The target is a GNAT family acetyltransferase from Halobacteriales, and the sequence shown may be one domain of the protein. The site is a stretch of β-strands with their neighboring loops and a helical edge, offering a mix of hydrophobic and charged side chains.

Target sequence: MTAVQRGDPDVWVRQATRADLLAIVRIEQSVFSHPWPYAAFERQLDTAGFLVAAEQSGLDSVAGYVVGDTIPGHGRPLGHIKDIAVRSTRQGDGIGRLLLSRGVAALAGQGAHTVKLEVRESNEVARHLYEEFGFEYIRRLPEYYADGEDAGVMAVRLADRDGF

Starting design, a 66-residue minibinder: MEILKKEFDDLYVYVPEDELYFHIYKIKNGKYKILAMDEYGNYVDLSEEEMKEYYEEIYEYFILNR

Here is the predicted structure of the unmutated complex.
């Protein structure tokens, strides 16, 4: 738990559990035009980078989530943020930034020295968030999204001391 | 050749002999894009001839996953 939760004292980041999956899928379906199915999230359970932002009220326990994992290698695992979303009623409250920060930290804890992600070329809000975090644009992936839109690959290099 | 990660429509494959990772993703009409990466996450531009052998092996993995 970080020492700072400015602007949103009712949200805590924790590991996702099976009990969260239906809420996660509902958020996913409301935010994305080509959502992941339930089984895709279920397969991510117990990975270090699958986190939720939990509300303390108990009415809606999940405000957002991040899915990240490592691509194993013989030297340095590559961190990959695969999905991140915030429930529409909670967007703009800094939850996405919090989830990104904690997801990257979880992947760094797994030994990742670089974390990458894909983002729609048209999604300027997300790209700005990633740039502020320290991600840099490194590659275009043609036709990456189901509607044919290209992705930009962005990456952040983590220092050996994990001071990112 | 090792299959490291399979996601919805994405696949990551590692070739230890060449220290290369391949990021594979599906595009429209049942086609795929294959991009090589190094161990630091940088994308590597390989020629079509260099990619041909990797593409055949990766295609066999897709067939076996059916």
């Amino acid at each position: 738990m970080t020492a700072v939760q400015r602007g949103d004292p009712d949200v805590w980041v924790r590991q996702a559990t099976r009990a969260d999956l239906l809420a996660i899928v509902r958020i996913e379906q409301s935010v994305f035009s080509h959502p992941w199915p339930y089984a895709a999230f279920e397969r991510q359970l117990d990975t270090a980078g699958f986190l939720v932002a939990a509300e303390q009220s108990g009415l809606d326990s999940v405000a957002g989530y991040v899915v990240g994992d490592t691509i194993p290698g013989h030297g340095r695992p590559l961190g990959h943020i695969k999905d991140i979303a915030v429930r529409s009623t909670r967007q703009g409250d800094g939850i996405g930034r919090l989830l990104l920060s904690r997801g990257v930290a979880a992947l760094a804890g797994q030994g990742a020295h670089t974390v990458k992600l894909e983002v729609r070329e048209s999604n300027e809000v997300a790209r700005h968030l990633y740039e502020e975090f320290g991600f840099e644009y490194i590659r275009r992936l043609p036709e990456y999204y189901a509607d044919g839109e290209d992705a930009g690959v962005m990456a952040v290099r983590l220092a050996d001391r994990d001071g990112f | 050749m090792e299959i490291l990660k399979k996601e919805f429509d994405d696949l990551y494959v590692y070739v230890p002999e060449d220290e290369l990772y391949f990021h594979i993703y599906k595009i429209k009409n049942g086609k795929y894009k294959i991009l090589a990466m190094d161990e630091y996450g940088n994308y590597v531009d390989l020629s079509e001839e260099e990619m041909k052998e990797y593409y055949e092996e990766i295609y066999e993995y897709f067939i076996l996953n059916r």

All structures here are computer models, and the binding outcomes are predictions drawn from them, not measurements. The binder meets the target through its strands and their adjoining loops. Each round makes substitutions in the current lead, initially the starting design, and is compared with it.

## Round 1: E39D

With E39D, predicted binding is essentially unchanged. The binder's loop residue Glu39 only grazes target Arg76, and the shorter Asp does the same. Neither acid forms a salt bridge there, so its length seems to matter little, and the starting design remains the current lead.

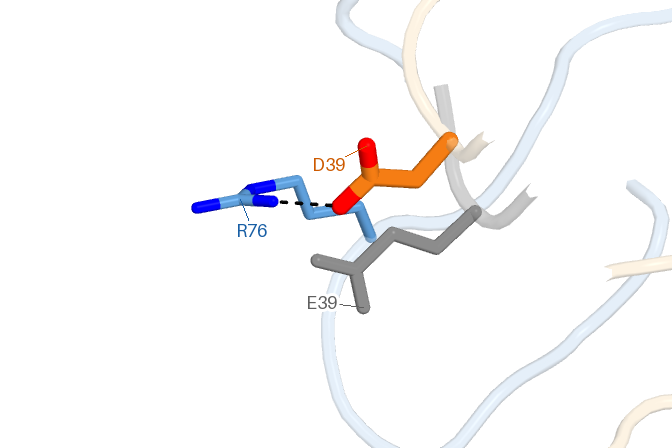
E39D beside target Arg76, with the old side chain in gray, the new one in orange and target residues in blue. In every panel, a dashed line is a polar contact in that particular model; the text follows the consensus of the predictions, so the two can differ.

## Round 2: Y12M/E39A

Y12M/E39A gives weaker predicted binding and is dropped. Tyr12, on the binder's second strand, lies against target Ile71, His80 and Lys116 and hydrogen-bonds to that lysine. Met has neither ring nor hydroxyl and keeps only Ile71. New binder contacts with target His74 and Pro72 do not compensate. Ala39 grazes target Arg76 as Glu did, making Y12M the likelier cause, though the pair is not separated.

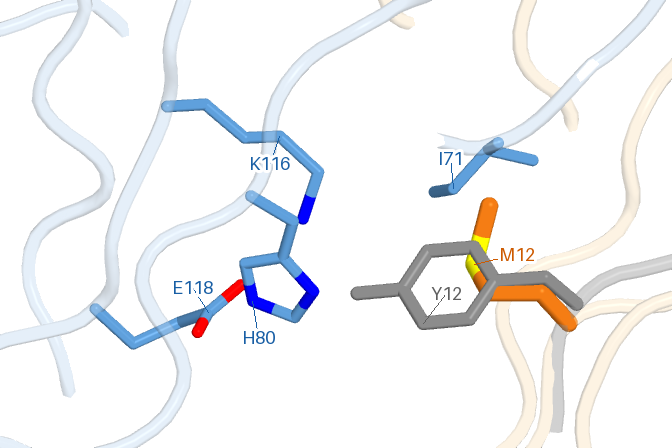
Y12M with target Ile71, His80, Lys116 and Glu118.

## Round 3: K26E/G41D

Predicted binding holds level with K26E/G41D. Binder position 26, on the third strand, has no lasting target contact with either charge. In a binder loop, Gly41 skims target Leu78 and Ile138, whereas Asp41 rests on Leu78. The binder shifts, gaining contacts with target Thr70, Ile71 and His80 while Phe8 and Tyr43 of the binder each lose one. The exchange appears even, and neither substitution is kept.

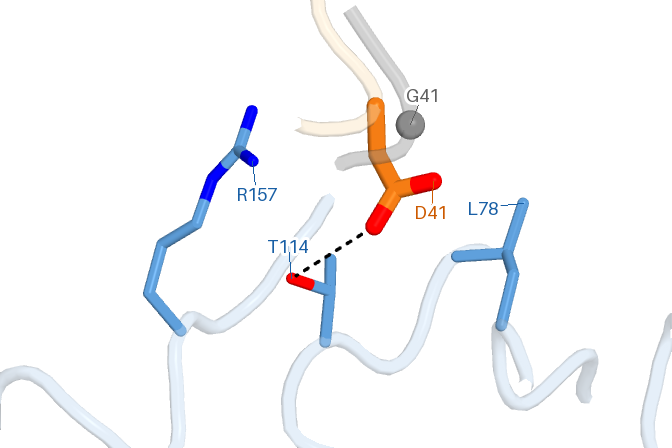
G41D with target Leu78, Thr114 and Arg157.

## Round 4: F8I

F8I makes no real difference to predicted binding. The binder's loop residue Phe8 sits on target Pro37, while Ile settles against Trp36 and Ala40 instead. Other contacts rearrange without net benefit. This patch seems to accept either hydrophobic shape, and the current lead stays.

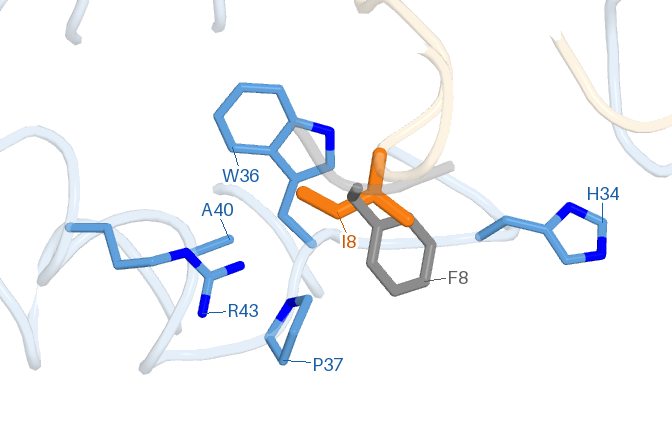
F8I near target Trp36, Pro37 and Ala40.

## Round 5: D10M

Predicted binding is weaker with D10M, which is discarded. Asp10, on the binder's second strand, nestles against target Tyr144 and hydrogen-bonds to it. The variant cannot be placed reliably on the target, so its contacts are unknown. Met is a poor replacement for a carboxylate as a hydrogen-bond acceptor, which plausibly explains the loss.

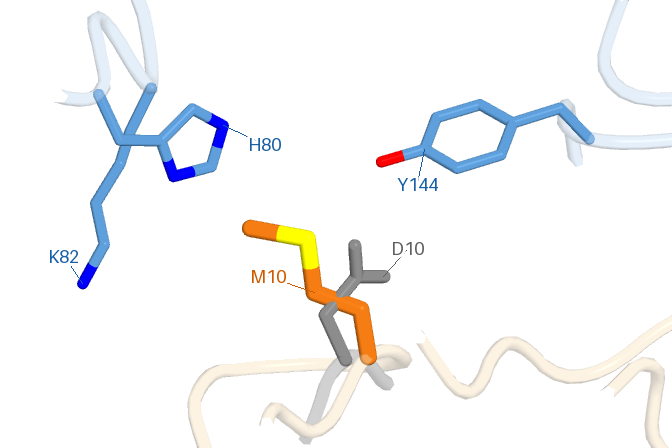
D10M with target His80, Lys82 and Tyr144.

## Round 6: D10F/Y21E

D10F/Y21E yields weaker predicted binding, so the current lead stands. The binder again loses the Asp10 carboxylate, and on its third strand a charge replaces the Tyr21 ring that covers target Ile71 and Gly73. No trustworthy binding arrangement emerges. Since replacing Asp10 was costly by itself, this round cannot show what Y21E contributes.

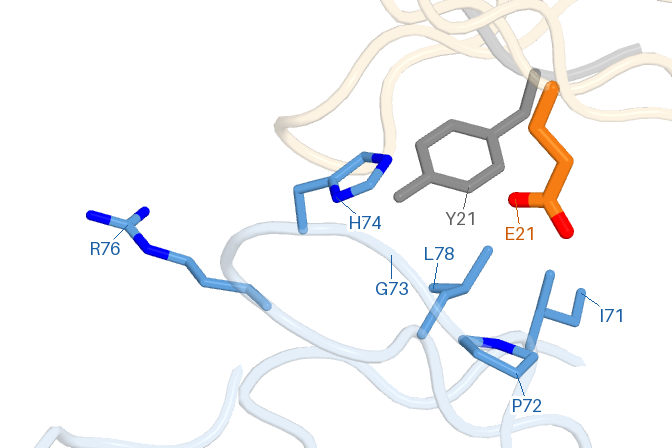
Y21E near target Ile71, Pro72 and Gly73, with the variant superimposed on the earlier design's pose.

## Round 7: K5N

After K5N, predicted binding is about the same. Lys5, on the binder's first strand, forms a salt bridge with target Asp69 but also sits near the positive Lys82 of the target. Neutral Asn merely brushes Lys82. Removing an attraction and a repulsion together may cancel out, and the substitution is not adopted.

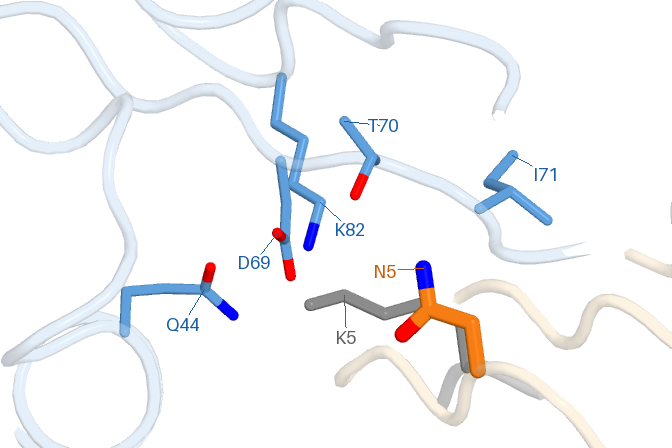
K5N with target Asp69 and Lys82.

## Round 8: L4Y/F8W

L4Y/F8W leaves predicted binding where it was. On the binder's first strand, Leu4 touches target Ile71 and Pro72, while Tyr retains only Pro72. Binder Trp8 spreads beyond target Pro37 onto Trp36 and Ala40, and new hydrogen bonds form to the target backbone at Gly73 and Asp147. More contact does not necessarily mean a better design, and the current lead is retained.

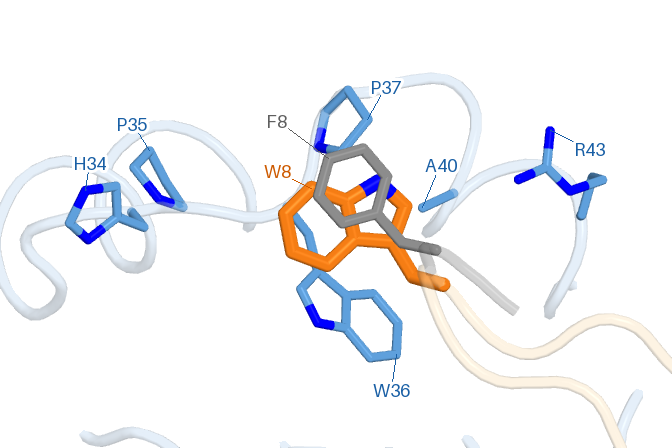
F8W near target Trp36, Pro37 and Ala40.

## Round 9: D45P

There is little change in predicted binding with D45P. The binder's loop residue Asp45 forms a salt bridge with target Arg139, whereas Pro makes no persistent contact and the binder shifts. The bridge seems dispensable, perhaps because water competes well for such charges. Without a gain, Asp45 stays.

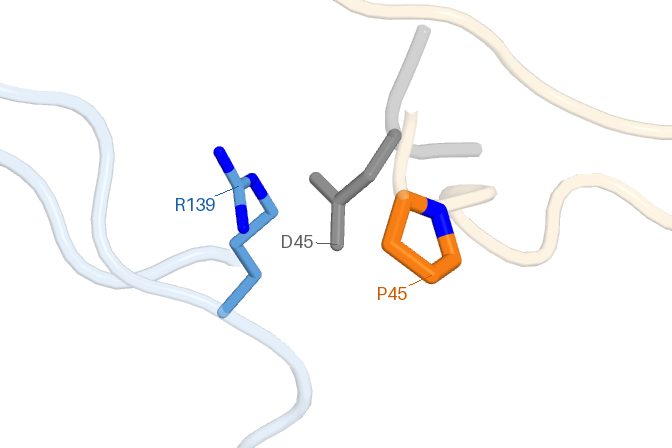
D45P beside target Arg139.

## Round 10: Y25E/D45N

Predicted binding is much weaker for Y25E/D45N, and the pair is rejected. Tyr25, on the binder's third strand, lies across target Leu141, Pro142 and Tyr144 and hydrogen-bonds to the Pro142 backbone. The variant has no dependable placement. Because the Asp45 salt bridge was expendable in round 9, suspicion falls on putting a charged Glu against this largely hydrophobic patch, although Y25E is not tested alone.

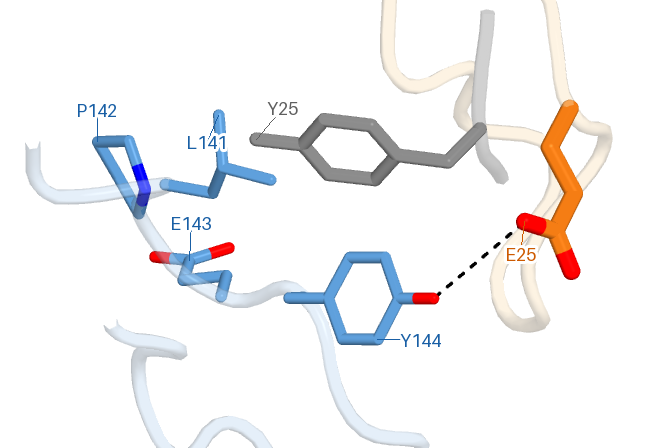
Y25E with target Leu141, Pro142, Glu143 and Tyr144.

## Round 11: Y14F/H23N

Y14F/H23N results in much weaker predicted binding and is set aside. Tyr14, on the binder's second strand, leans on target His74. His23, on the third, only skirts target Lys116, Glu118, Leu141 and Tyr144. The variant's position on the target is uncertain, and these modest contacts do not explain so large a loss. Either substitution, or both, could be responsible.

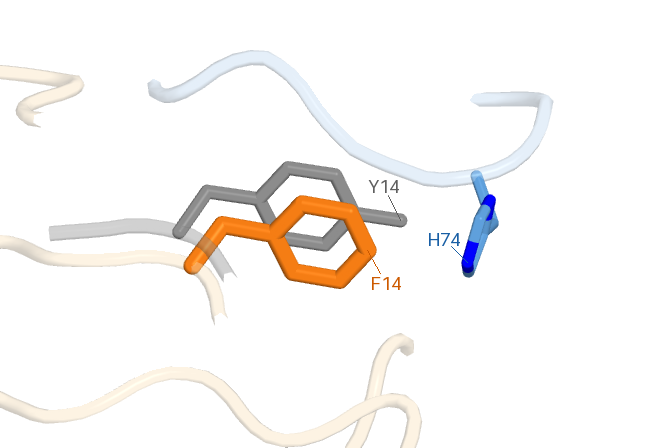
Y14F beside target His74.

## Round 12: G41W

With G41W, predicted binding is much stronger, and the variant becomes the current lead. Where the binder's Gly41 hardly reached the target, Trp packs against target Ile71 and Leu78 and hydrogen-bonds to the Arg76 backbone. The binder shifts, and its Leu35 now reaches target Arg139.

Round 3 also brought a shift and many of the same side effects, without a gain. The benefit therefore probably comes from the indole itself, which can cover a hydrophobic surface and donate a hydrogen bond as Asp cannot.

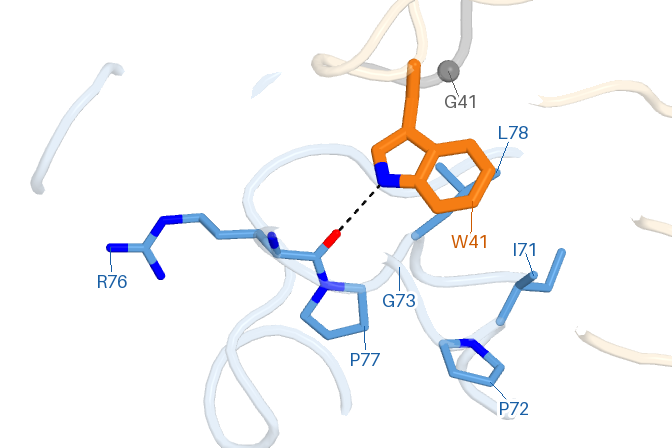
G41W with target Ile71, Arg76, Pro77 and Leu78.

## Round 13: K33M/N42K

K33M/N42K has no clear effect on predicted binding. On the binder's fourth strand, Met33 rests on target Pro142, which Lys only grazed. In the nearby loop, Lys42 brings a positive charge close to target Arg157, which Asn scarcely touched. Better packing and repulsion may offset each other, or both may be minor. Neither substitution is carried forward.

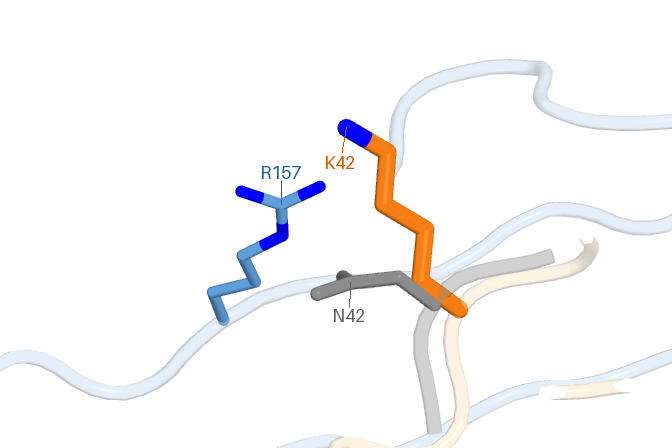
N42K beside target Arg157.

## Round 14: K28Q

Predicted binding is comparable after K28Q. In the current lead, Lys28 of the binder's third strand lies against target Asp147, while Gln only brushes Ala146, Asp147 and Gly148. Despite the opposite charges, the original contact seems to contribute little. Lys28 is left in place.

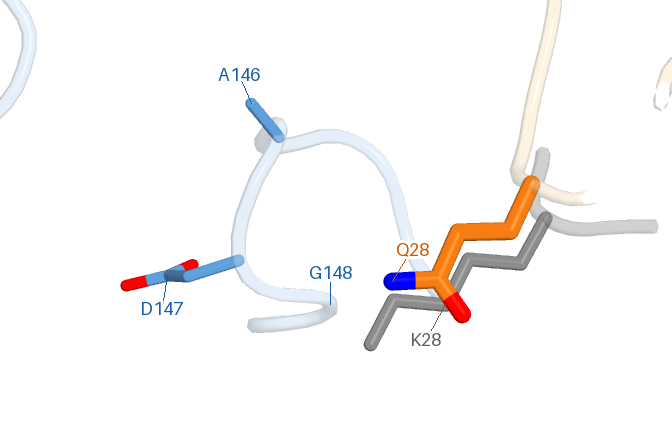
K28Q with target Ala146, Asp147 and Gly148.

## Round 15: Y12F

Y12F leads to weaker predicted binding and is not kept. Binder Phe12 still touches target Ile71 but loses both the packing and the hydrogen bond with target Lys116. Only a hydroxyl has been removed, so that group appears important. Met in round 2 lost the same interactions, which fits this reading.

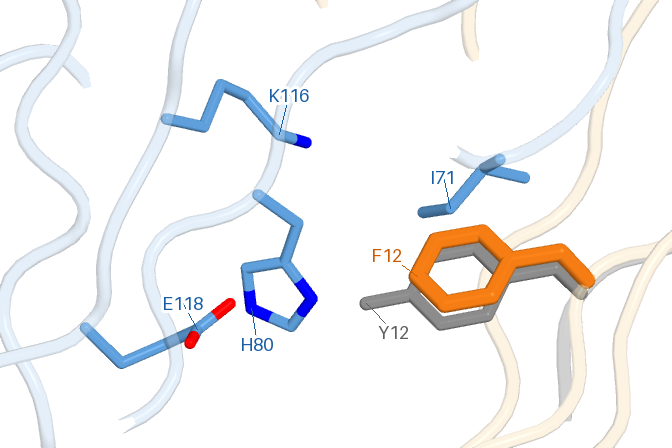
Y12F with target Ile71, His80, Lys116 and Glu118.

## Round 16: L35V/Y40E

Predicted binding is stronger with L35V/Y40E, making this the current lead. On the binder's fourth strand, Val35 keeps Leu's contact with target Leu141 but gives up Arg139, and binder Lys33 settles onto target Pro142. The binder's loop residue Tyr40 was only skimming target Thr114, and Glu makes no stable contact.

These contacts do not readily explain the gain. Val suits β-strands and Glu suits exposed loops, but neither substitution can be credited separately.

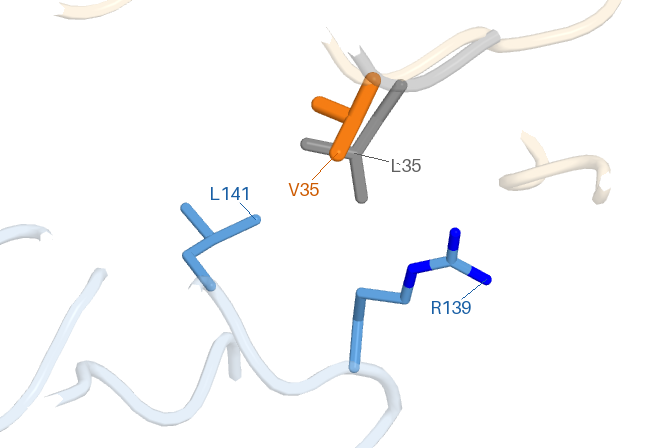
L35V with target Arg139 and Leu141.

## Round 17: Y14T/D45Y

For Y14T/D45Y, predicted binding is weaker, so the current lead is unchanged. Binder Thr14 keeps the contact with target His74 and adds a hydrogen bond. Binder Tyr45 trades the salt bridge with target Arg139 for packing and a hydrogen bond, while binder Lys33 leaves target Pro142. The new bonds may not repay what is lost, but the cause is unresolved.

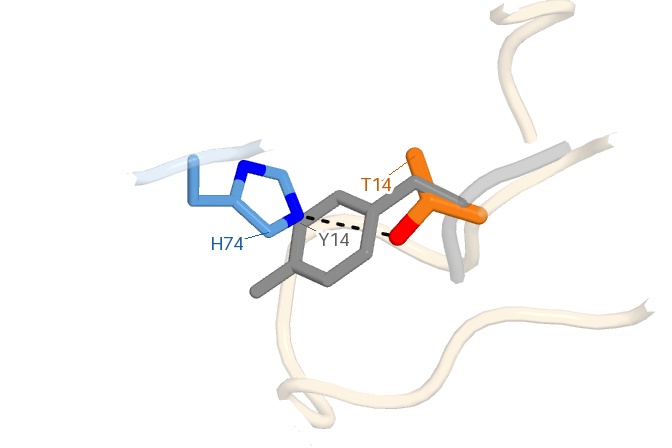
Y14T beside target His74.

## The resulting design

The best design overall carries L35V/Y40E/G41W. Its predicted binding is much stronger than that of the starting design, and its interface is modeled with confidence.

Final sequence: MEILKKEFDDLYVYVPEDELYFHIYKIKNGKYKIVAMDEEWNYVDLSEEEMKEYYEEIYEYFILNR

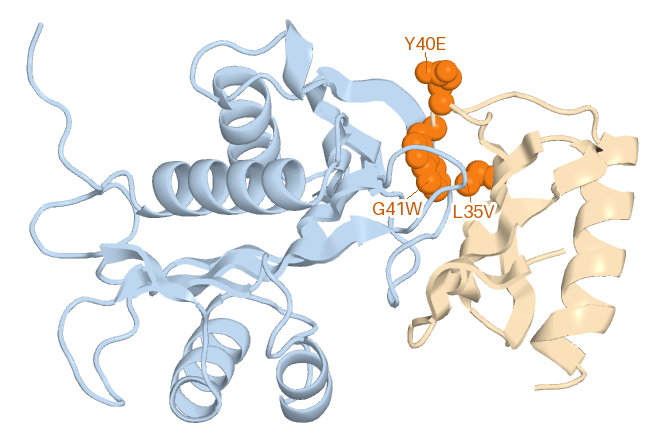
The final complex, with the target in pale blue, the binder in pale orange and side chains that differ from the start as orange spheres.

## What this target wants

The predictions favor side chains that combine packing with a hydrogen bond. The clearest is Trp at binder position 41, which in the final model covers target Ile71, Gly73, Pro77 and Leu78 and bonds to the Arg76 backbone. They also favor binder Tyr12, for its hydroxyl's bond to target Lys116, and binder Asp10 against target Tyr144. Binder Tyr25 probably anchors the patch from target Leu141 to Tyr144, though it was changed only as part of a pair.

On similar paired evidence, Val35 and Glu40 are best adopted together in the binder, and Tyr14, Tyr21 and His23 are safest left alone. Binder positions 5, 8, 28, 39 and 45 each tolerate at least one replacement, and the salt bridges at 5 and 45 appear optional. The predictions argue against hydrophobic replacements for Asp10, removing the Tyr12 hydroxyl and, less certainly, placing an acid at binder position 25.